Fitting a minibinder to a polar patch on a thioesterase domain

This site mixes acids, bases and amides with a few tyrosines and small hydrophobic side chains, spread over helices and loops. A binder must cover it while making up for the water it strips from polar groups. The target is a thioesterase domain-containing protein from Amedibacterium intestinale, and the binder has 94 residues.

Target sequence: MEKSLFEERVSYFIQQRQEKKDTINAMLQMQLVSINSEEKKVVIKFTVSTWELNPYQTLHGGIISAMADVAMGCVCYASSNAAATPTLQMSVSFIKAIKEGDEVLVEAICDHAGSRIAQARAFVSLIKDSSCYVNAHGSYAINLKQNKE

Starting binder: SRLVREAERAIDEAFRLMREVDREYERNGDLDEDDYIKAQDALFEAAALYRKAARNGGDVRGLRRATKRALKESGLEAPELKPLGSFLLSVVNE

The two are predicted to dock like this:
Amino acid sequence: MEKSLFEERVSYFIQQRQEKKDTINAMLQMQLVSINSEEKKVVIKFTVSTWELNPYQTLHGGIISAMADVAMGCVCYASSNAAATPTLQMSVSFIKAIKEGDEVLVEAICDHAGSRIAQARAFVSLIKDSSCYVNAHGSYAINLKQNKE
Amino acid sequence: SRLVREAERAIDEAFRLMREVDREYERNGDLDEDDYIKAQDALFEAAALYRKAARNGGDVRGLRRATKRALKESGLEAPELKPLGSFLLSVVNE
């Protein structure tokens, strides 16, 4: 029962964001690759598009940050009974450049879900290369009611 | 089959809870956090049980039609419930 709820919450979280056109999350074109409910982990794939590039023709750091953010928010949402898990803080370390056409894998793990705050980390690699390109960590609020303001 | 009936009961319970939340919203312009969370959890359990019934060879065609009709007829007004309904619809469609 708990395993199936984690998986359904992940699926719901991803679908809700894919359906809201003209948002960053929809434009990222997320593809759910795997769910591991025991480890509180998801893997999400993104394909780098031209609009996501900086002038040096590598994936823009802000876009990588958005990829990590949505993945970490997802596992925090799925690890709790929150209605929403907005970002409180995030730190991102950029180690290697990612290029147009690369298939990016973001592995996110929820390390802790308390009553009001969840902690997560993310590891970013490529399908063709499992080394670390970017890592991140962040904290997410566990809101039991969506903000109406 | 047993799995299909279990999924049907879970879907009915999820709708019952969502309608309770929706009535609170219509009456007060707001919803109770505990009631919303109960409805959300019931909906996710219903989705999981539907998938289980379908995966294990259950004949879910009738349940799919009934669920789609119930979603159309529910008239859910609360903004927080609409994404849940959309999710259940996508689950029963594929």
């Amino acid at each position: 029962m708990e395993k199936s709820l984690f998986e359904e919450r992940v699926s719901y979280f991803i679908q809700q964001r894919q359906e809201k056109k003209d948002t960053i999350n929809a434009m990222l074109q997320m593809q759910l690759v795997s769910i591991n409910s025991e480890e509180k982990k998801v893997v999400i794939k993104f394909t780098v598009s031209t609009w996501e590039l900086n002038p040096y023709q590598t994936l823009h750091g802000g876009i990588i940050s958005a990829m990590a953010d949505v993945a970490m928010g997802c596992v925090c949402y799925a690890s709790s009974n929150a209605a929403a898990t907005p970002t409180l803080q995030m730190s991102v370390s950029f180690i290697k450049a990612i290029k147009e056409g690369d298939e990016v894998l973001v592995e996110a793990i929820c390390d802790h879900a308390g009553s009001r705050i969840a902690q997560a980390r993310a590891f970013v690699s490529l399908i063709k290369d499992s080394s670390c390109y970017v890592n991140a960590h962040g904290s997410y609020a566990i809101n039991l009611k969506q903000n109406k303001e | 089959s047993r799995l299909v009936r279990e999924a049907e009961r879970a879907i009915d319970e999820a709708f019952r809870l969502m309608r309770e939340v929706d009535r609170e919203y219509e009456r007060n312009g707001d919803l109770d956090e505990d009631d919303y969370i109960k409805a959300q959890d019931a909906l996710f359990e219903a989705a999981a049980l539907y998938r289980k019934a379908a995966r294990n060879g259950g004949d879910v065609r009738g349940l799919r039609r009934a669920t789609k009709r119930a979603l159309k007829e529910s008239g859910l007004e609360a903004p927080e419930l609409k994404p849940l309904g959309s999710f259940l619809l996508s689950v029963v469609n594929e």

The binder docks mainly through helices 2 and 4. Each round makes one or two substitutions in the parent sequence, meaning the best design so far. All structures and binding outcomes here are computed, not measured.

Q: Suppose F87Y is introduced into binder helix 4. What happens to binding?

A: It is predicted to improve. The ring still rests on the target's S11 and Y12, and its new hydroxyl hydrogen-bonds to the target's E8, a plausible source of the gain. Elsewhere, binder Q40 bonds to the backbone of target A82, and binder D41 forms a salt bridge with target R9. F87Y joins the parent sequence.

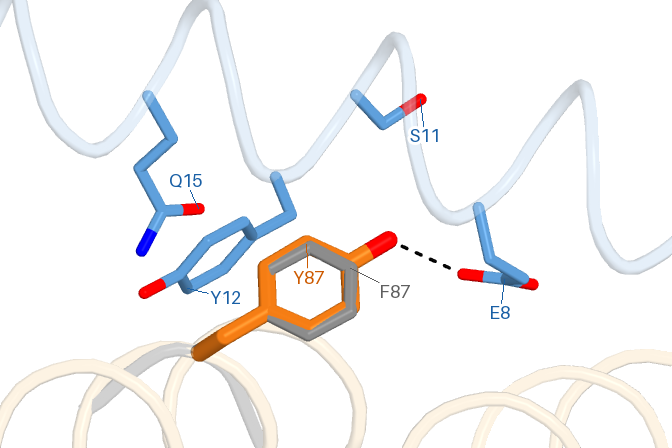
F87Y with target E8, S11, Y12 and Q15, showing the old side chain in gray, the new in orange and target residues in blue. The close-ups each come from a single predicted structure, whose polar contacts are dashed; the discussion ignores those that don't recur across predictions.

Q: With D41L and A47W in helix 2, would the binder hold the target more firmly?

A: No, far less firmly by prediction, with no reliable docking arrangement. Leucine cannot keep the salt bridge to target R9, and tryptophan may crowd target E8, where alanine fits closely. Either could be responsible, and both are dropped.

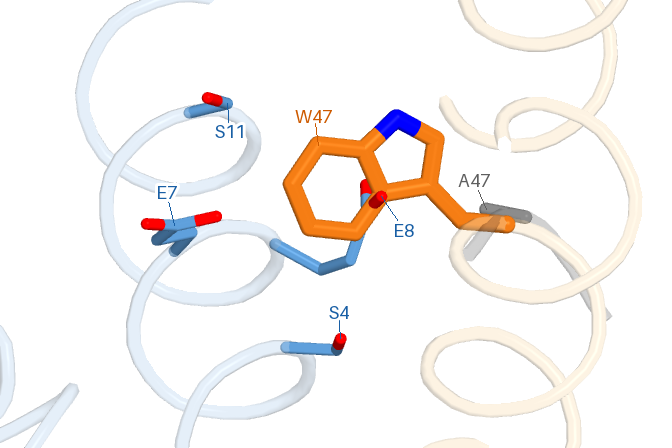
A47W overlaid on the parent's pose, with target S4, E7, E8 and S11.

Q: Is Y87L likely to strengthen binding?

A: No, it is predicted to weaken it greatly, leaving the binder's placement uncertain. Leucine has neither a hydroxyl for target E8 nor a flat face for target S11 and Y12. Since the starting phenylalanine does dock, the ring itself seems important. Y87 stays.

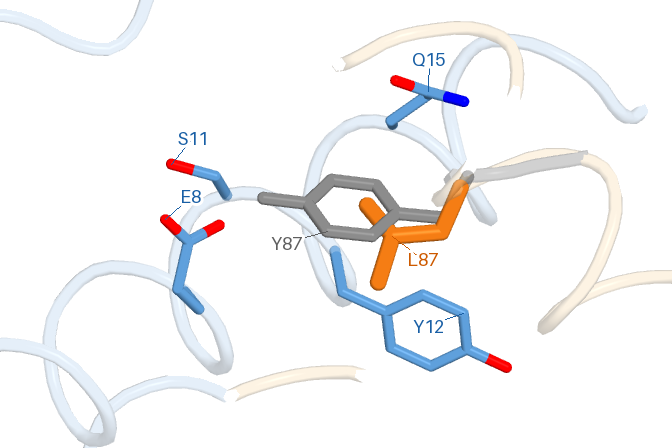
Y87L overlaid on the parent's pose, with target E8, S11, Y12 and Q15.

Q: Suppose helix 2 takes I37L. How does binding respond?

A: It likely improves. Isoleucine touches the target's N81 and L144, whereas leucine touches A83 and L144. Branching one carbon farther from the backbone may let it settle better between these two nonpolar loop residues. I37L is carried forward.

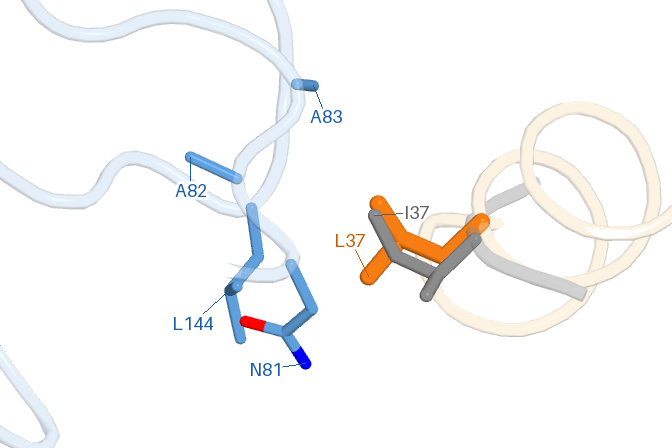
I37L with target N81, A82, A83 and L144.

Q: Would R51L in helix 2, together with L84R in helix 4, give a firmer hold?

A: No, the predicted hold is much weaker, and no credible complex emerges. R51L removes a salt bridge to target E8, while L84R puts a charge where leucine lies against target Y12. Their effects cannot be separated, and neither is kept.

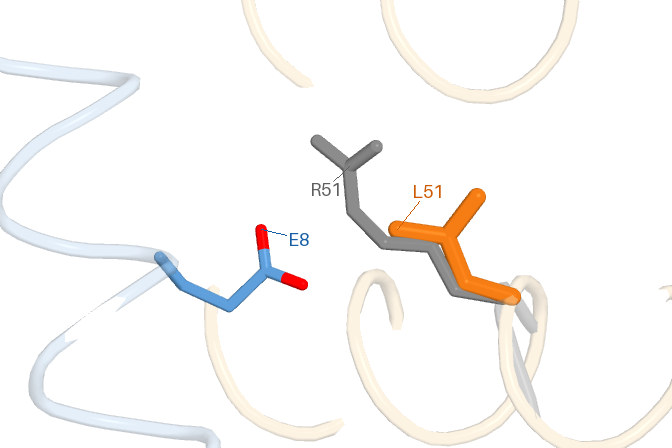
R51L overlaid on the parent's pose, with target E8.

Q: Are D30K, in a binder loop, and A47K likely to help binding?

A: No, a large loss is predicted, with no dependable pose. D30K turns the salt-bridge partner of target K145 into a like charge. Lysine at 47 might seem to suit target E8, but may be too long for alanine's space. The pair is discarded without showing which matters more.

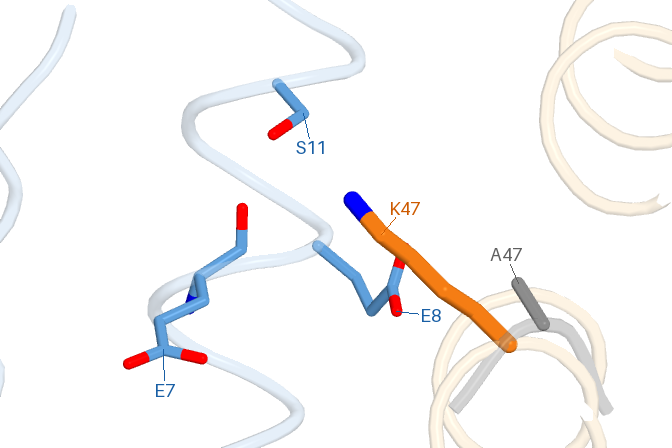
A47K overlaid on the parent's pose, with target E7, E8 and S11.

Q: Suppose E80Q is made in helix 4. What becomes of binding?

A: It probably weakens. Glutamate leans on target Q146, but glutamine finds no lasting contact. The two are similar in shape, so charge may matter, especially as E80 pairs with target K148 in the starting complex. E80 remains.

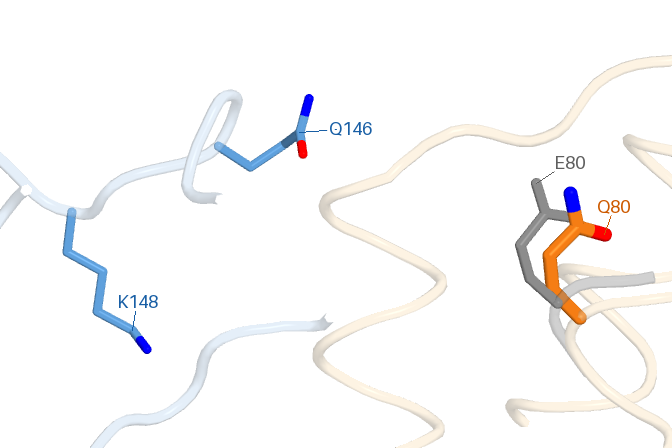
E80Q with target Q146 and K148.

Q: Would the binder grip more firmly with the loop substitution L31I plus Y87L?

A: No, far less firmly in the model, which cannot place it with confidence. Binder L31 only grazes target K145, whereas Y87 bonds to both the side chain and backbone of target E8. Y87L alone causes a similar loss, making it the likely cause. Neither is retained.

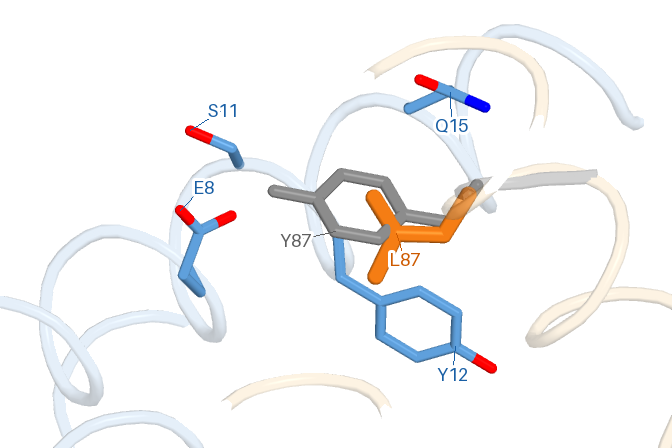
Y87L overlaid on the parent's pose, with target E8, S11, Y12 and Q15.

Q: Are L31M and D41N likely to strengthen binding?

A: No, they are probably neutral. Methionine loses the faint contact with target K145, and asparagine trades the salt bridge to target R9 for a hydrogen bond to target N81. That bridge therefore seems replaceable. The parent sequence stands.

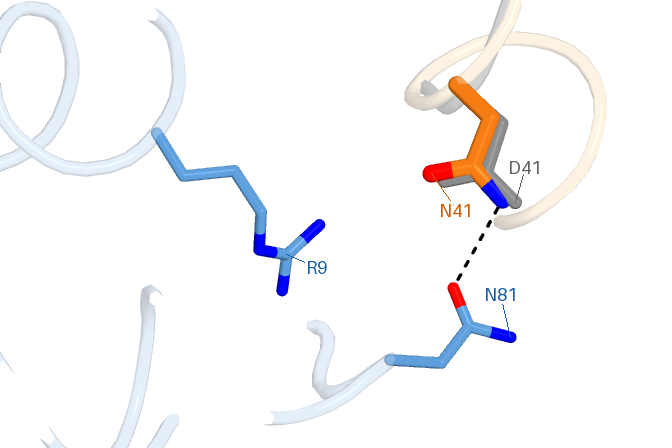
D41N with target R9 and N81.

Q: Suppose L37H is introduced. What happens to binding?

A: It is expected to weaken. Histidine hydrogen-bonds to the backbone of target L144 but gives up leucine's packing on target A83 and L144. Binder Y36, Q40 and D41 also lose contacts with target A83, A82 and R9, respectively. One new bond apparently cannot repay the disturbed fit, so L37 stays.

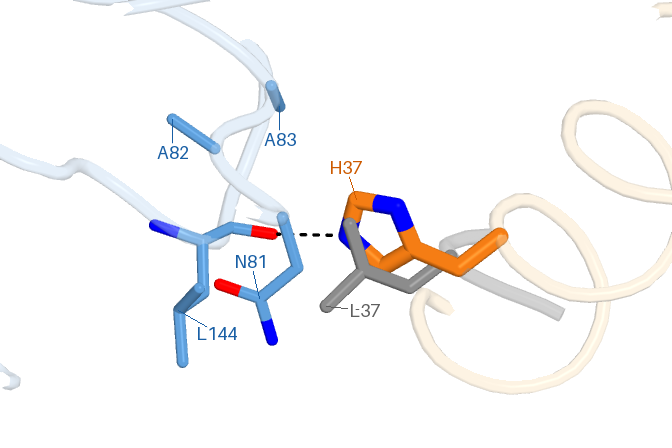
L37H with target N81, A82, A83 and L144.

Q: Would F44L, in helix 2, make the hold firmer?

A: No, the computed hold is weaker. Leucine still meets target E8, R9 and Y12 and exchanges Y77 for L5, while binder A47 and L49 slip off target E8 and M1. Binder S86 gains a backbone bond to target Q15, but the broader ring probably fills this space better. F44 is retained.

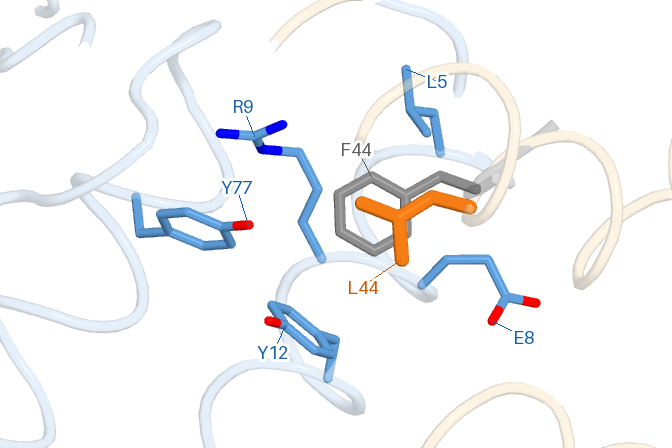
F44L with target L5, E8, R9, Y12 and Y77.

Q: Is R51E likely to improve binding?

A: No, it is predicted to weaken it sharply. The salt bridge with target E8 gives way to two neighboring negative charges. New bridges link binder E51 to target K3 and binder K52 to target E2, but binder A47, L49 and E80 lose contacts. Repulsion from E8 plausibly shifts the interface. R51 stays.

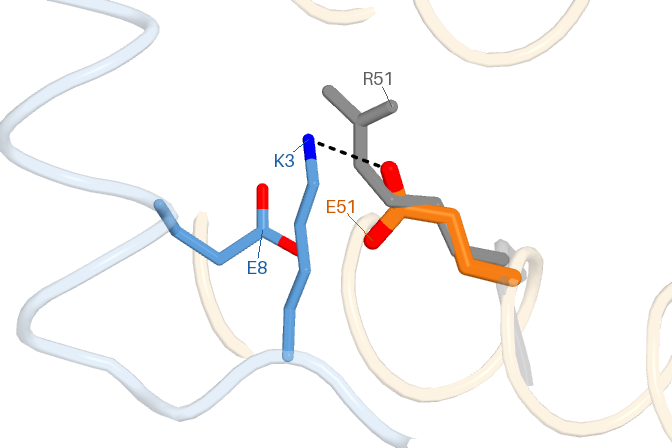
R51E with target K3 and E8.

Q: Suppose the binder carries A47Y. How does binding fare?

A: It likely becomes much weaker. Tyrosine touches target E8 as alanine does, but binder L37 leaves target A83, and binder Q40 swaps its bonds to target Y77 and A82 for one to the N81 backbone. Although binder Y87 gains contact with target Q15, the added bulk seems to push helix 2 out of place. Alanine is kept.

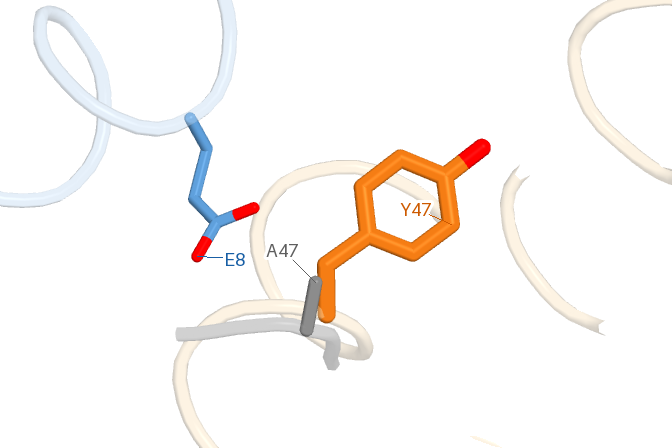
A47Y with target E8.

Q: With Y36F and D41E in helix 2, would the binder hold on more firmly?

A: Yes, the prediction is a firmer hold. Phenylalanine keeps tyrosine's contact with target A83, while the longer glutamate lies against target L5 instead of pairing with R9. Binder L37 moves from target A83 to N81 and A82, binder Q40 adds a bond to N81, and binder S86 loses its bond to target E19. A closer fit along the target loop may explain the gain, though neither substitution can be credited alone. Both enter the parent sequence.

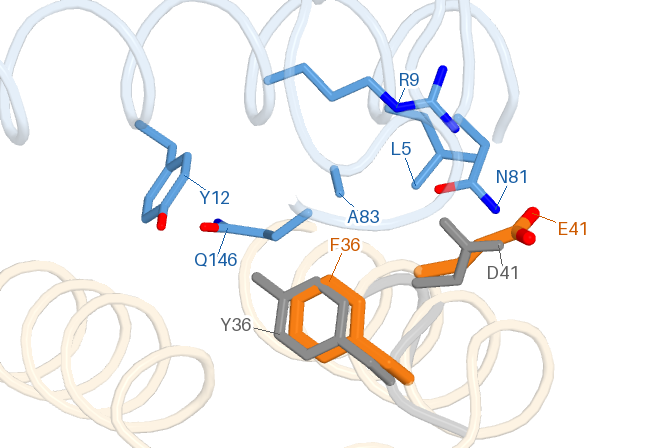
Y36F and D41E with target L5, R9, Y12, N81, A83 and Q146.

Q: Is F44Q likely to strengthen binding?

A: No, a steep loss is predicted, and the docking becomes unreliable. A flexible amide replaces the ring that covers target E8, R9 and Y12. Leucine does less harm here, suggesting that hydrophobic bulk matters even among charged neighbors. F44 remains.

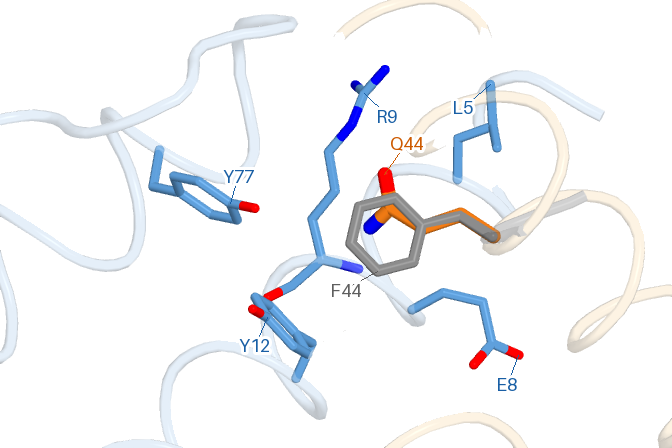
F44Q overlaid on the parent's pose, with target L5, E8, R9, Y12 and Y77.

Q: Suppose A47Y is combined with Y87I. What happens to binding?

A: It probably weakens greatly, with no trustworthy pose. A47Y is already costly alone, and isoleucine lacks Y87's ring and its hydroxyl for target E8. Isoleucine's own share is unknown, and both are dropped.

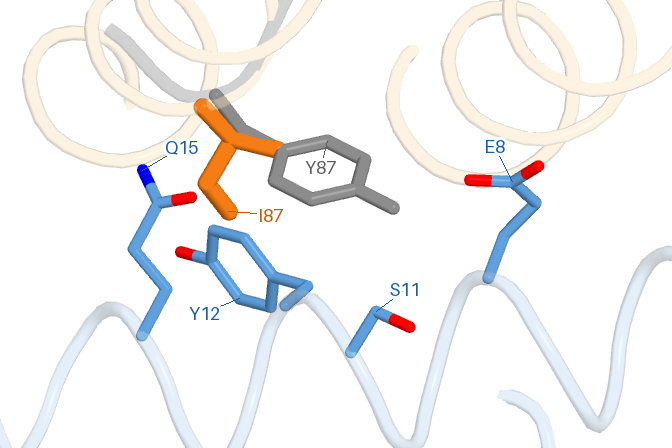
Y87I overlaid on the parent's pose, with target E8, S11, Y12 and Q15.

The best design overall comes from round 14 and carries Y36F, I37L, D41E and F87Y. Its interface is confidently modelled, and its predicted binding is far better than the starting binder's.

Final binder: SRLVREAERAIDEAFRLMREVDREYERNGDLDEDDFLKAQEALFEAAALYRKAARNGGDVRGLRRATKRALKESGLEAPELKPLGSYLLSVVNE

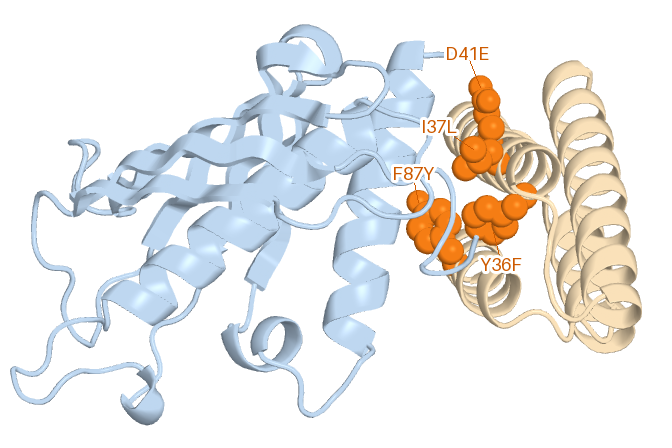
The whole final complex, with the target in pale blue, the binder in pale orange and side chains that differ from the start as orange spheres.

Around the target's E8 and Y12, the predictions favor two binder rings and a positive charge: phenylalanine at 44, tyrosine at 87 to add hydrogen bonding, and arginine at 51 to pair with E8. Alanine suits binder position 47, since every variant with something larger there fares much worse.

Along the target's loops, they favor binder L37 against N81, A82 and L144, and binder E80 beside Q146. Binder Q40, never varied, supplies hydrogen bonds to target Y77, N81 and A82. Binder F36 and E41 are supported only as a pair, and a salt bridge to target R9 appears optional.

The predictions argue against replacing the rings at binder positions 44 and 87 with aliphatic side chains, putting glutamine at 44 or 80 or histidine at 37, adding bulk at 47, and setting an acid at 51 opposite the target's E8.